# Fitting a nanobody to coproheme decarboxylase

This site on coproheme decarboxylase from Micrococcales poses a problem of mixed chemistry. Greasy side chains, small serines, loop prolines and charged groups lie close together, so a nanobody must cover nonpolar surface while giving the nearby polar atoms suitable partners. All structures and binding outcomes here are predicted, not measured.

The target, possibly one domain of the protein: MLGAHYALFVVYKNCESGVNAGSVAGPLGDYFSSSAVVLRGVYDPSAMSADANLMLWLHSESAVDLQKAFRYLGKVFCNMRVLWSAMGVHRDAEFNKSHVPAFISGEPPKDWLTIYPFVRTPEWYLIPDEERKDMLAEHGDRARAFMSVKPNTLAAFSLGNYEWLLPMESDSLIDLVDLMRALRYTRARRYVLLETPFYTGRRIGIADVQEVLST

The starting nanobody: QVQLQESGGGLVQAGGSLRLSCTTSGRAFSNLAVSWFRQAPGEEREFVGAISRIGGNTYYADSVKGRFTISRDNAKNTFYLQMNSLKTEDTAVYYCAAASLEFGFRPEDYLYWGQGTQVTVSS

Predicted starting complex, target first:
């Protein structure tokens, strides 16, 4: 099978009584240096959502390896609770390579990540193909003003309760905000059933995680 | 643990070439993102270039594009920086750095650093 690329997003919250007993940088570095799982980023979501304290973005060609990494992370972050998680997948298109997500092509991560799930109304899949294509073209035209924002759209059908996951990254936080506002004024908006929760965070170094968790 | 050792620095005349090597030890090899940084006296460490964990994807600072090439040899646990058309402003201590995360352009993106190797470009 041509490649399937899984991504896992995990958002943690601090437990009320727990304090991390030590630096997490060593254990994280050691684990991921010996694993095929890529930790694309660790993110500080402070002040964006009241309950969110840490965000992670992992990816792998093996969903089982992501499950193993998730369980290991539970040991590393034993004083935290998973607030939200979601898995998505990108399938290599043999004939259509124009939409390779940045995390698959090896492009560097950006300073900011917004991740949110997405579910269409059933009608979206049942309208004529030409009408759907026209609305997607309008959506794409509006997004073209925000070239600093790198979307990494993933399918999530059967992997949970969502149809799509939209990890978007940019070095400019305001561009993420402005893009989302601009896309509210497209016809495709009428076919959105669900697009929450949103989690936004600033990419930090592994060595900075202890500071984020201490506050 | 990952340990990094640079070699291949030295004195070279402007317009010349030099190849730096960075050898990794320990248990992490093909799973590392690797970057080269440099530091001139009195300056902060500056990004030079990176090679992603997928060995064909490289990125370079504007000041070195077209002159420097990064490659890796996983069988030898070695990363290379080929420096051509060297200029006096390339004089610096060159460091290799490795991360378990996907690479970035900032020194704080990297947990593991070599001790550095001096490159001096004379006019």
């Amino acid at each position: 099978m041509l490649g399937a690329h899984y991504a896992l997003f995990v958002v943690y919250k601090n437990c009320e009584s727990g304090v991390n007993a030590g630096s997490v940088a060593g254990p994280l570095g050691d684990y991921f240096s010996s694993s095929a799982v890529v930790l694309r980023g660790v993110y500080d979501p402070s002040a964006m959502s009241a309950d969110a304290n840490l965000m992670l973005w992992l990816h792998s060609e093996s969903a089982v390896d992501l499950q193993k990494a998730f369980r290991y992370l539970g040991k590393v972050f034993c004083n935290m609770r998973v607030l939200w998680s979601a898995m998505g997948v990108h399938r290599d298109a043999e004939f259509n390579k124009s939409h390779v997500p940045a995390f698959i092509s090896g492009e560097p991560p950006k300073d900011w990540l917004t991740i949110y799930p997405f579910v269409r109304t059933p009608e979206w899949y049942l309208i004529p193909d030409e009408e759907r294509k026209d609305m997607l073209a309008e959506h794409g035209d509006r997004a073209r003003a925000f070239m600093s924002v790198k979307p990494n759209t993933l399918a999530a059908f059967s992997l949970g309760n969502y149809e799509w996951l939209l990890p978007m990254e940019s070095d400019s936080l305001i561009d993420l905000v402005d893009l989302m506002r601009a896309l509210r004024y497209t016809r495709a908006r009428r076919y959105v059933l669900l697009e929450t929760p949103f989690y936004t965070g600033r990419r930090i170094g592994i060595a900075d995680v202890q500071e984020v968790l201490s506050t | 643990q990952v340990q990094l050792q640079e070699s291949g620095g030295g004195l070279v005349q402007a317009g010349g070439s030099l190849r730096l090597s960075c050898t990794t030890s320990g248990r992490a090899f093909s799973n590392l993102a690797v970057s080269w940084f440099r530091q001139a006296p009195g300056e902060e460490r500056e990004f030079v270039g990176a090679i992603s964990r997928i060995g064909g994807n490289t990125y370079y600072a504007d000041s070195v594009k077209g002159r420097f090439t990064i490659s890796r040899d996983n069988a030898k646990n070695t990363f290379y920086l080929q420096m051509n058309s060297l200029k006096t402003e390339d004089t610096a201590v060159y460091y290799c750095a490795a991360a378990s995360l996907e690479f970035g352009f900032r020194p704080e993106d990297y947990l593991y650093w070599g001790q550095g190797t001096q490159v001096t470009v004379s006019s």

Numbering runs sequentially along each chain and follows no antibody scheme. Every mutation is in the binder and is made on the incumbent, the best design so far.

## 1. E102W

E102W replaces a CDR3 glutamate that rests on target P109 and hydrogen-bonds through its backbone to target L39 and R203. Owing to this mutation, the complex is predicted to weaken. The variant has no reliable pose, so a poor fit for the bulky indole is only a guess.

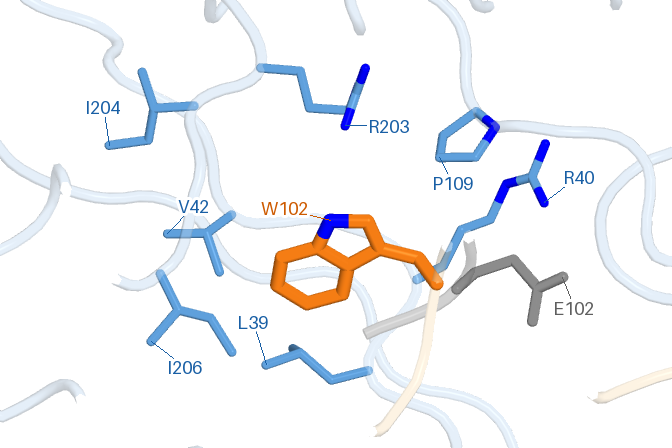
E102W, with the old side chain gray, the new one orange, and target residues including L39, P109 and R203 blue. Dashes in these pictures mark polar contacts in a single prediction; only those that persist from model to model count as bonds in the text.

## 2. L101I, R106L and Y112T

L101I, R106L and Y112T all alter CDR3. L101 lies against target L39 and I206, R106 sits near the like-charged target R203, and Y112 grazes target G29 and D30. The predicted outcome is a large loss of binding. With no dependable pose, blame cannot be assigned, and the starting design remains the incumbent.

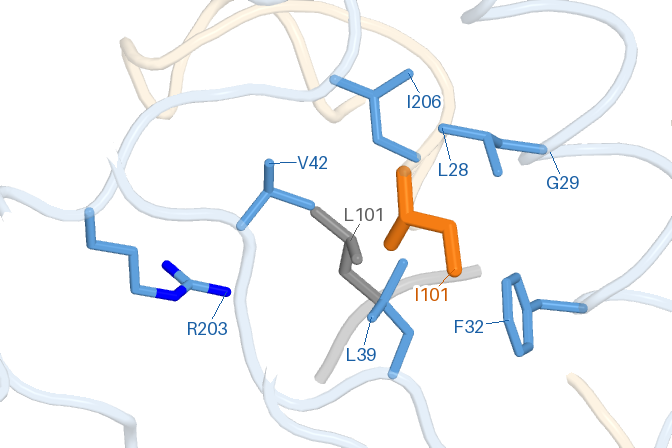
L101I near target L39 and I206, with the variant laid onto the earlier design's pose.

## 3. L101W

L101W swaps the leucine touching target L39 and I206 for tryptophan. Computationally, this variant binds favorably compared with the incumbent and replaces it. W101 keeps both partners and reaches L28 and G29 on a target helix. Its broad ring probably fills this hydrophobic patch more completely, shielding more of it from water.

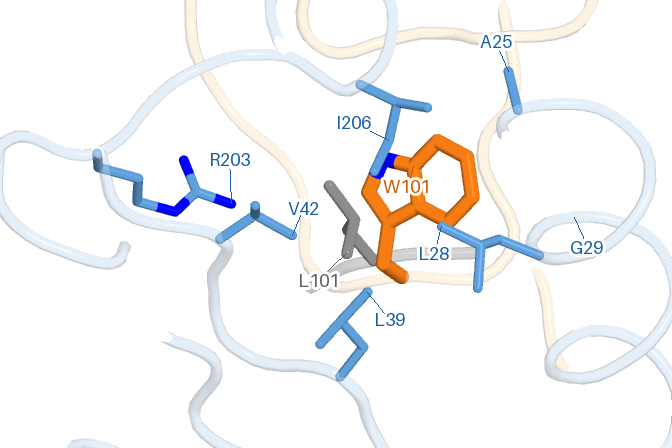
L101W among target L28, G29, L39 and I206.

## 4. N31Q

N31Q lengthens a CDR1 amide that contacts target S33 and hydrogen-bonds to its backbone. With this mutation, the modelled complex weakens. Q31 only brushes target S33 and S35, suggesting that the extra methylene carries the amide out of position. New hydrogen bonds from binder R27 and Y59 apparently do not compensate.

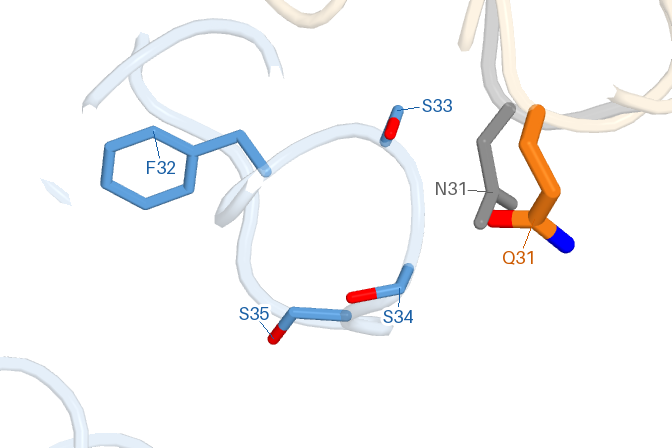
N31Q beside target S33 and S35.

## 5. E102S

E102S puts a small, neutral side chain in place of the glutamate contacting target L39, P109 and R203. The outcome is a loss of predicted binding. S102 keeps the backbone pairing with L39 and touches target R40 and P109, but the R203 bond goes, and binder W101 loses target L28 and G29. Glutamate may help seat this stretch of CDR3.

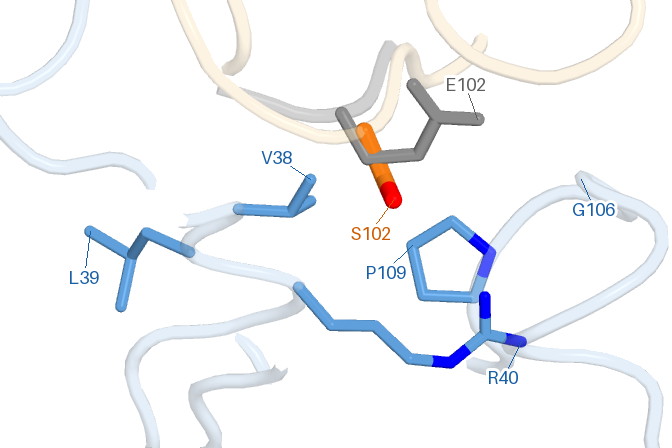
E102S with target L39, R40 and P109.

## 6. Y112H

Y112H changes the CDR3 tyrosine that skims target G29 and D30. In the computation, the variant binds far less favorably than the incumbent and finds no trustworthy pose. Such light contacts do not explain the drop. Tyrosine may support the loop's own shape, which would also fit trial 2.

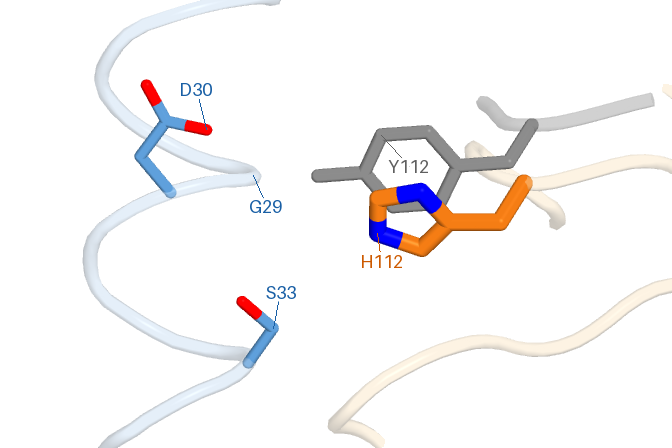
Y112H near target G29, D30 and S33.

## 7. E102I

E102I introduces a branched hydrocarbon where glutamate meets target L39, P109 and R203. Owing to this mutation, the complex is expected to weaken greatly, and no convincing pose emerges. Branching close to the main chain may disturb the pairing with L39. Since tryptophan and serine also fall short, glutamate's combination of reach, flexibility and charge seems to matter.

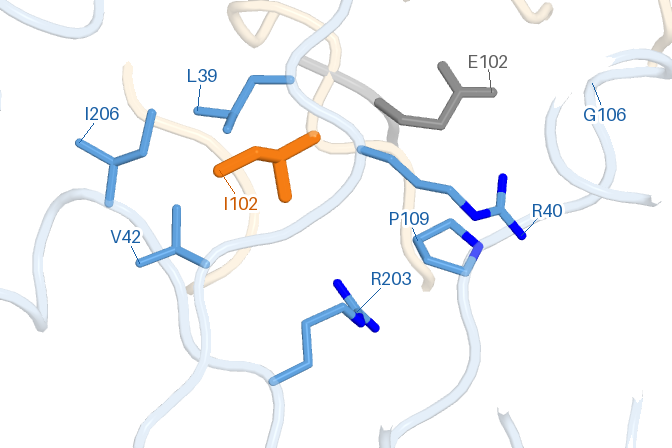
E102I with target L39, R40, P109 and R203.

## 8. A28R, I54N and S100Y

A28R, I54N and S100Y span all three CDRs. A28 touches target S33, and I54 touches target V38, H59 and G106. S100 lies along target G29, F32 and S33, hydrogen-bonding to the G29 backbone. The computed outcome is a gain in binding, and all three mutations carry forward.

R28 extends to target S34, N54 makes no lasting contact, and Y100 covers the same residues as serine without the hydrogen bond. Binder E102 also gains contact with target R40. Fuller coverage of the helix may outweigh the losses, but this trial isolates no single mutation.

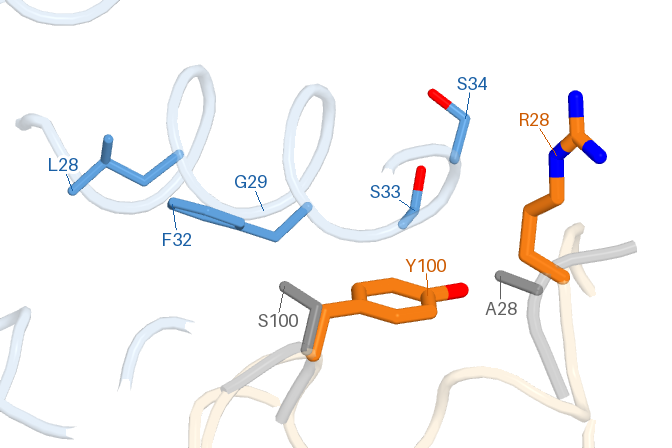
S100Y and A28R along target G29, F32, S33 and S34.

## 9. R106K

R106K keeps the charge of an arginine that now leans on target R203 and hydrogen-bonds to its backbone. Computationally, the lysine variant compares unfavorably with the incumbent. K106 trades those contacts for a salt bridge with target D111, and binder E108 leaves target G205. Arginine's flat guanidinium group probably offers packing and hydrogen bonding that charge alone cannot replace.

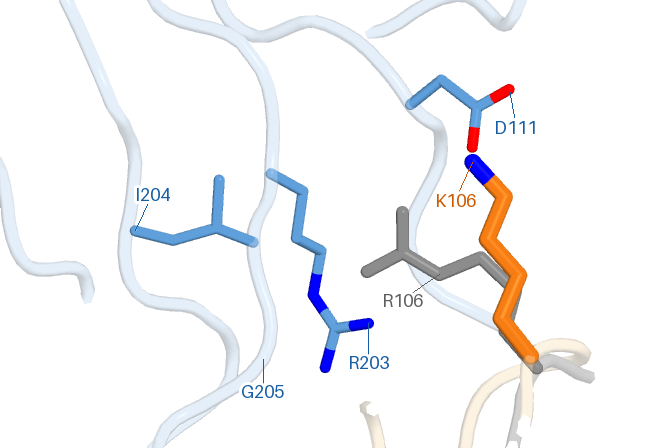
R106K near target D111 and R203.

## 10. R28Q, Y59V and W101F

R28Q, Y59V and W101F are made together. R28 contacts target S33 and S34, Y59 in CDR2 rests on target P108, and W101 meets target L28, L39 and I206. With these mutations, the predicted complex weakens sharply. Q28 and V59 both disengage, whereas F101 keeps the tryptophan's partners and adds target F32. The lost contacts are a plausible cause, though the smaller ring may contribute.

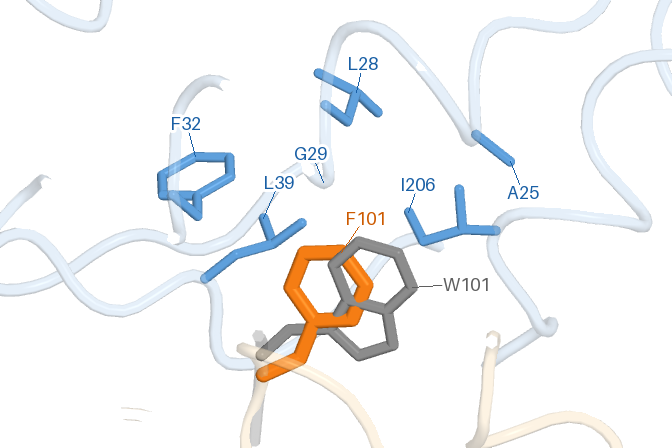
W101F among target L28, F32, L39 and I206.

## 11. Y100A

Y100A removes the ring lying over target G29, F32 and S33. The outcome is a loss of modelled binding. A100 still meets F32 and S33 but not G29, and binder E102 and R106 lose their packing against target R40 and R203, respectively. Tyrosine thus appears useful in itself, perhaps by covering the surface that glycine leaves open on the helix.

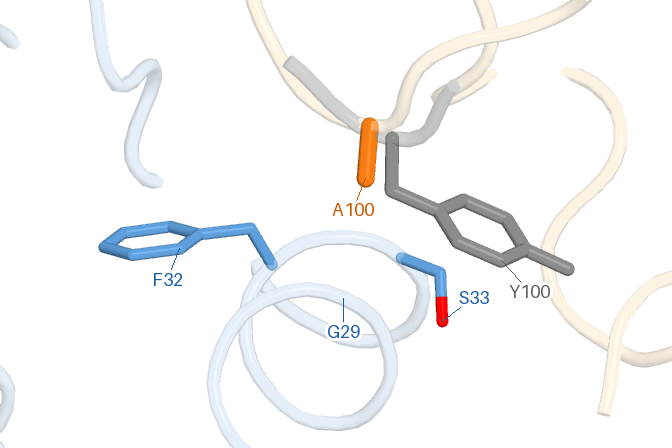
Y100A against target G29, F32 and S33.

## 12. W101F, E108S and D109E

W101F, E108S and D109E all fall in CDR3. W101 sits against target L28, L39 and I206, E108 touches target G205, and D109 forms a salt bridge with target R203. The variant is computed to bind much less favorably than the incumbent.

F101 again adds target F32, S108 hydrogen-bonds to target I206, A207 and D208, and E109 keeps the bridge. Binder N31, R53 and Y100 lose contacts, but the balance does not readily explain so large a drop. W101F is shared with trial 10, which makes it a suspect, though it is not tested alone.

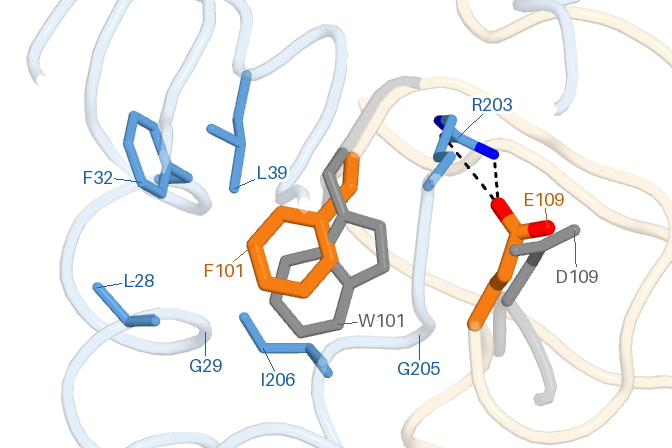
W101F and D109E with target F32, L39, R203 and I206.

## 13. Y100L, F103L and F105R

Y100L, F103L and F105R replace three CDR3 aromatics. Y100 covers target G29, F32 and S33, and both phenylalanines rest on target P108. Owing to these mutations, the complex is predicted to weaken severely. L100 retains only G29, L103 grazes target P108 and P109, and R105 finds no stable partner. Reduced packing on both helix and loop is the likely cost, although the shares cannot be separated.

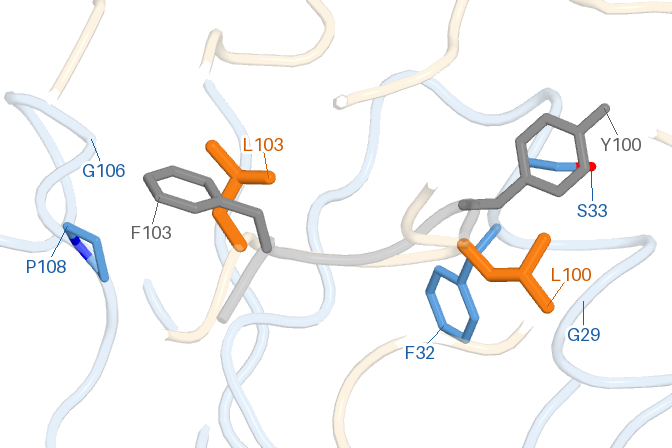
Y100L and F103L with target G29, F32, S33 and P108.

## 14. F103T

F103T exchanges one of the rings on target P108 for a small polar side chain. The outcome is a gain in predicted binding, making this variant the incumbent. T103 only skims target P108 and P109, but binder W101 regains target G29, binder E102 hydrogen-bonds to target H59, and binder R106 forms a salt bridge with target D111. A smaller residue may let CDR3 settle better, despite some lost CDR1 and CDR2 contacts.

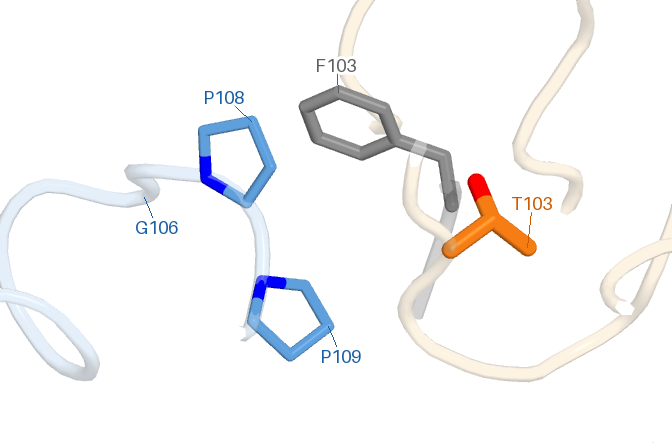
F103T beside target G106, P108 and P109.

## 15. R27H

R27H alters a CDR1 arginine in glancing contact with target S33. Computationally, the variant binds comparably to the incumbent, which stays. H27 has no persistent target contact, consistent with a peripheral position that contributes little.

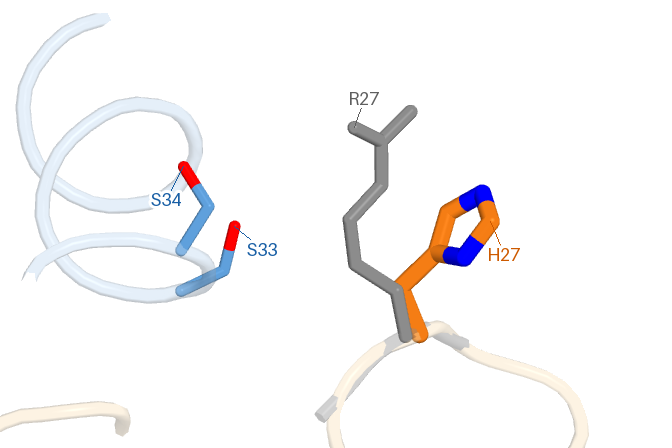
R27H near target S33 and S34.

## What the target favors

The best design is that of trial 14, carrying A28R, I54N, S100Y, L101W and F103T. Its interface is confidently modelled, and its predicted binding is far better than that of the starting design.

Its sequence: QVQLQESGGGLVQAGGSLRLSCTTSGRRFSNLAVSWFRQAPGEEREFVGAISRNGGNTYYADSVKGRFTISRDNAKNTFYLQMNSLKTEDTAVYYCAAAYWETGFRPEDYLYWGQGTQVTVSS

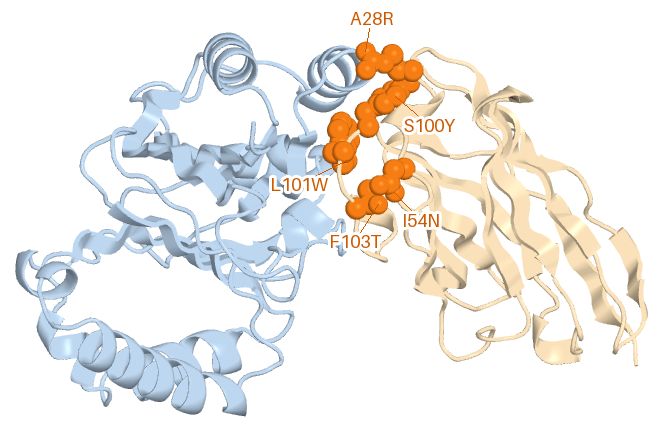
The final complex, with the target pale blue, the binder pale orange and side chains that differ from the start as orange spheres.

The predictions favor an interface built around binder positions 100 to 102. Tyrosine at 100 covers the target helix at F32 and S33, and tryptophan at 101 spans target L28, G29, L39 and I206. Glutamate at 102 pairs its backbone with target L39 while engaging target R40 and H59.

Around this core, the models prefer asparagine at binder 31 for the target S33 backbone, and arginine at binder 106, which ends up paired with target D111. The best design also sets binder Y59 and F105 against target P108, binder R28 against target S33 and S34, and binder D109 against target R203, though none of these is tested alone.

The predictions argue against bulky nonpolar or short replacements for binder E102, and against shrinking Y100, lengthening N31 or substituting lysine for R106. Light contact is no license to mutate, as binder Y112 shows. Nor is every contacting ring worth keeping: at binder 103, a small threonine is favored over phenylalanine.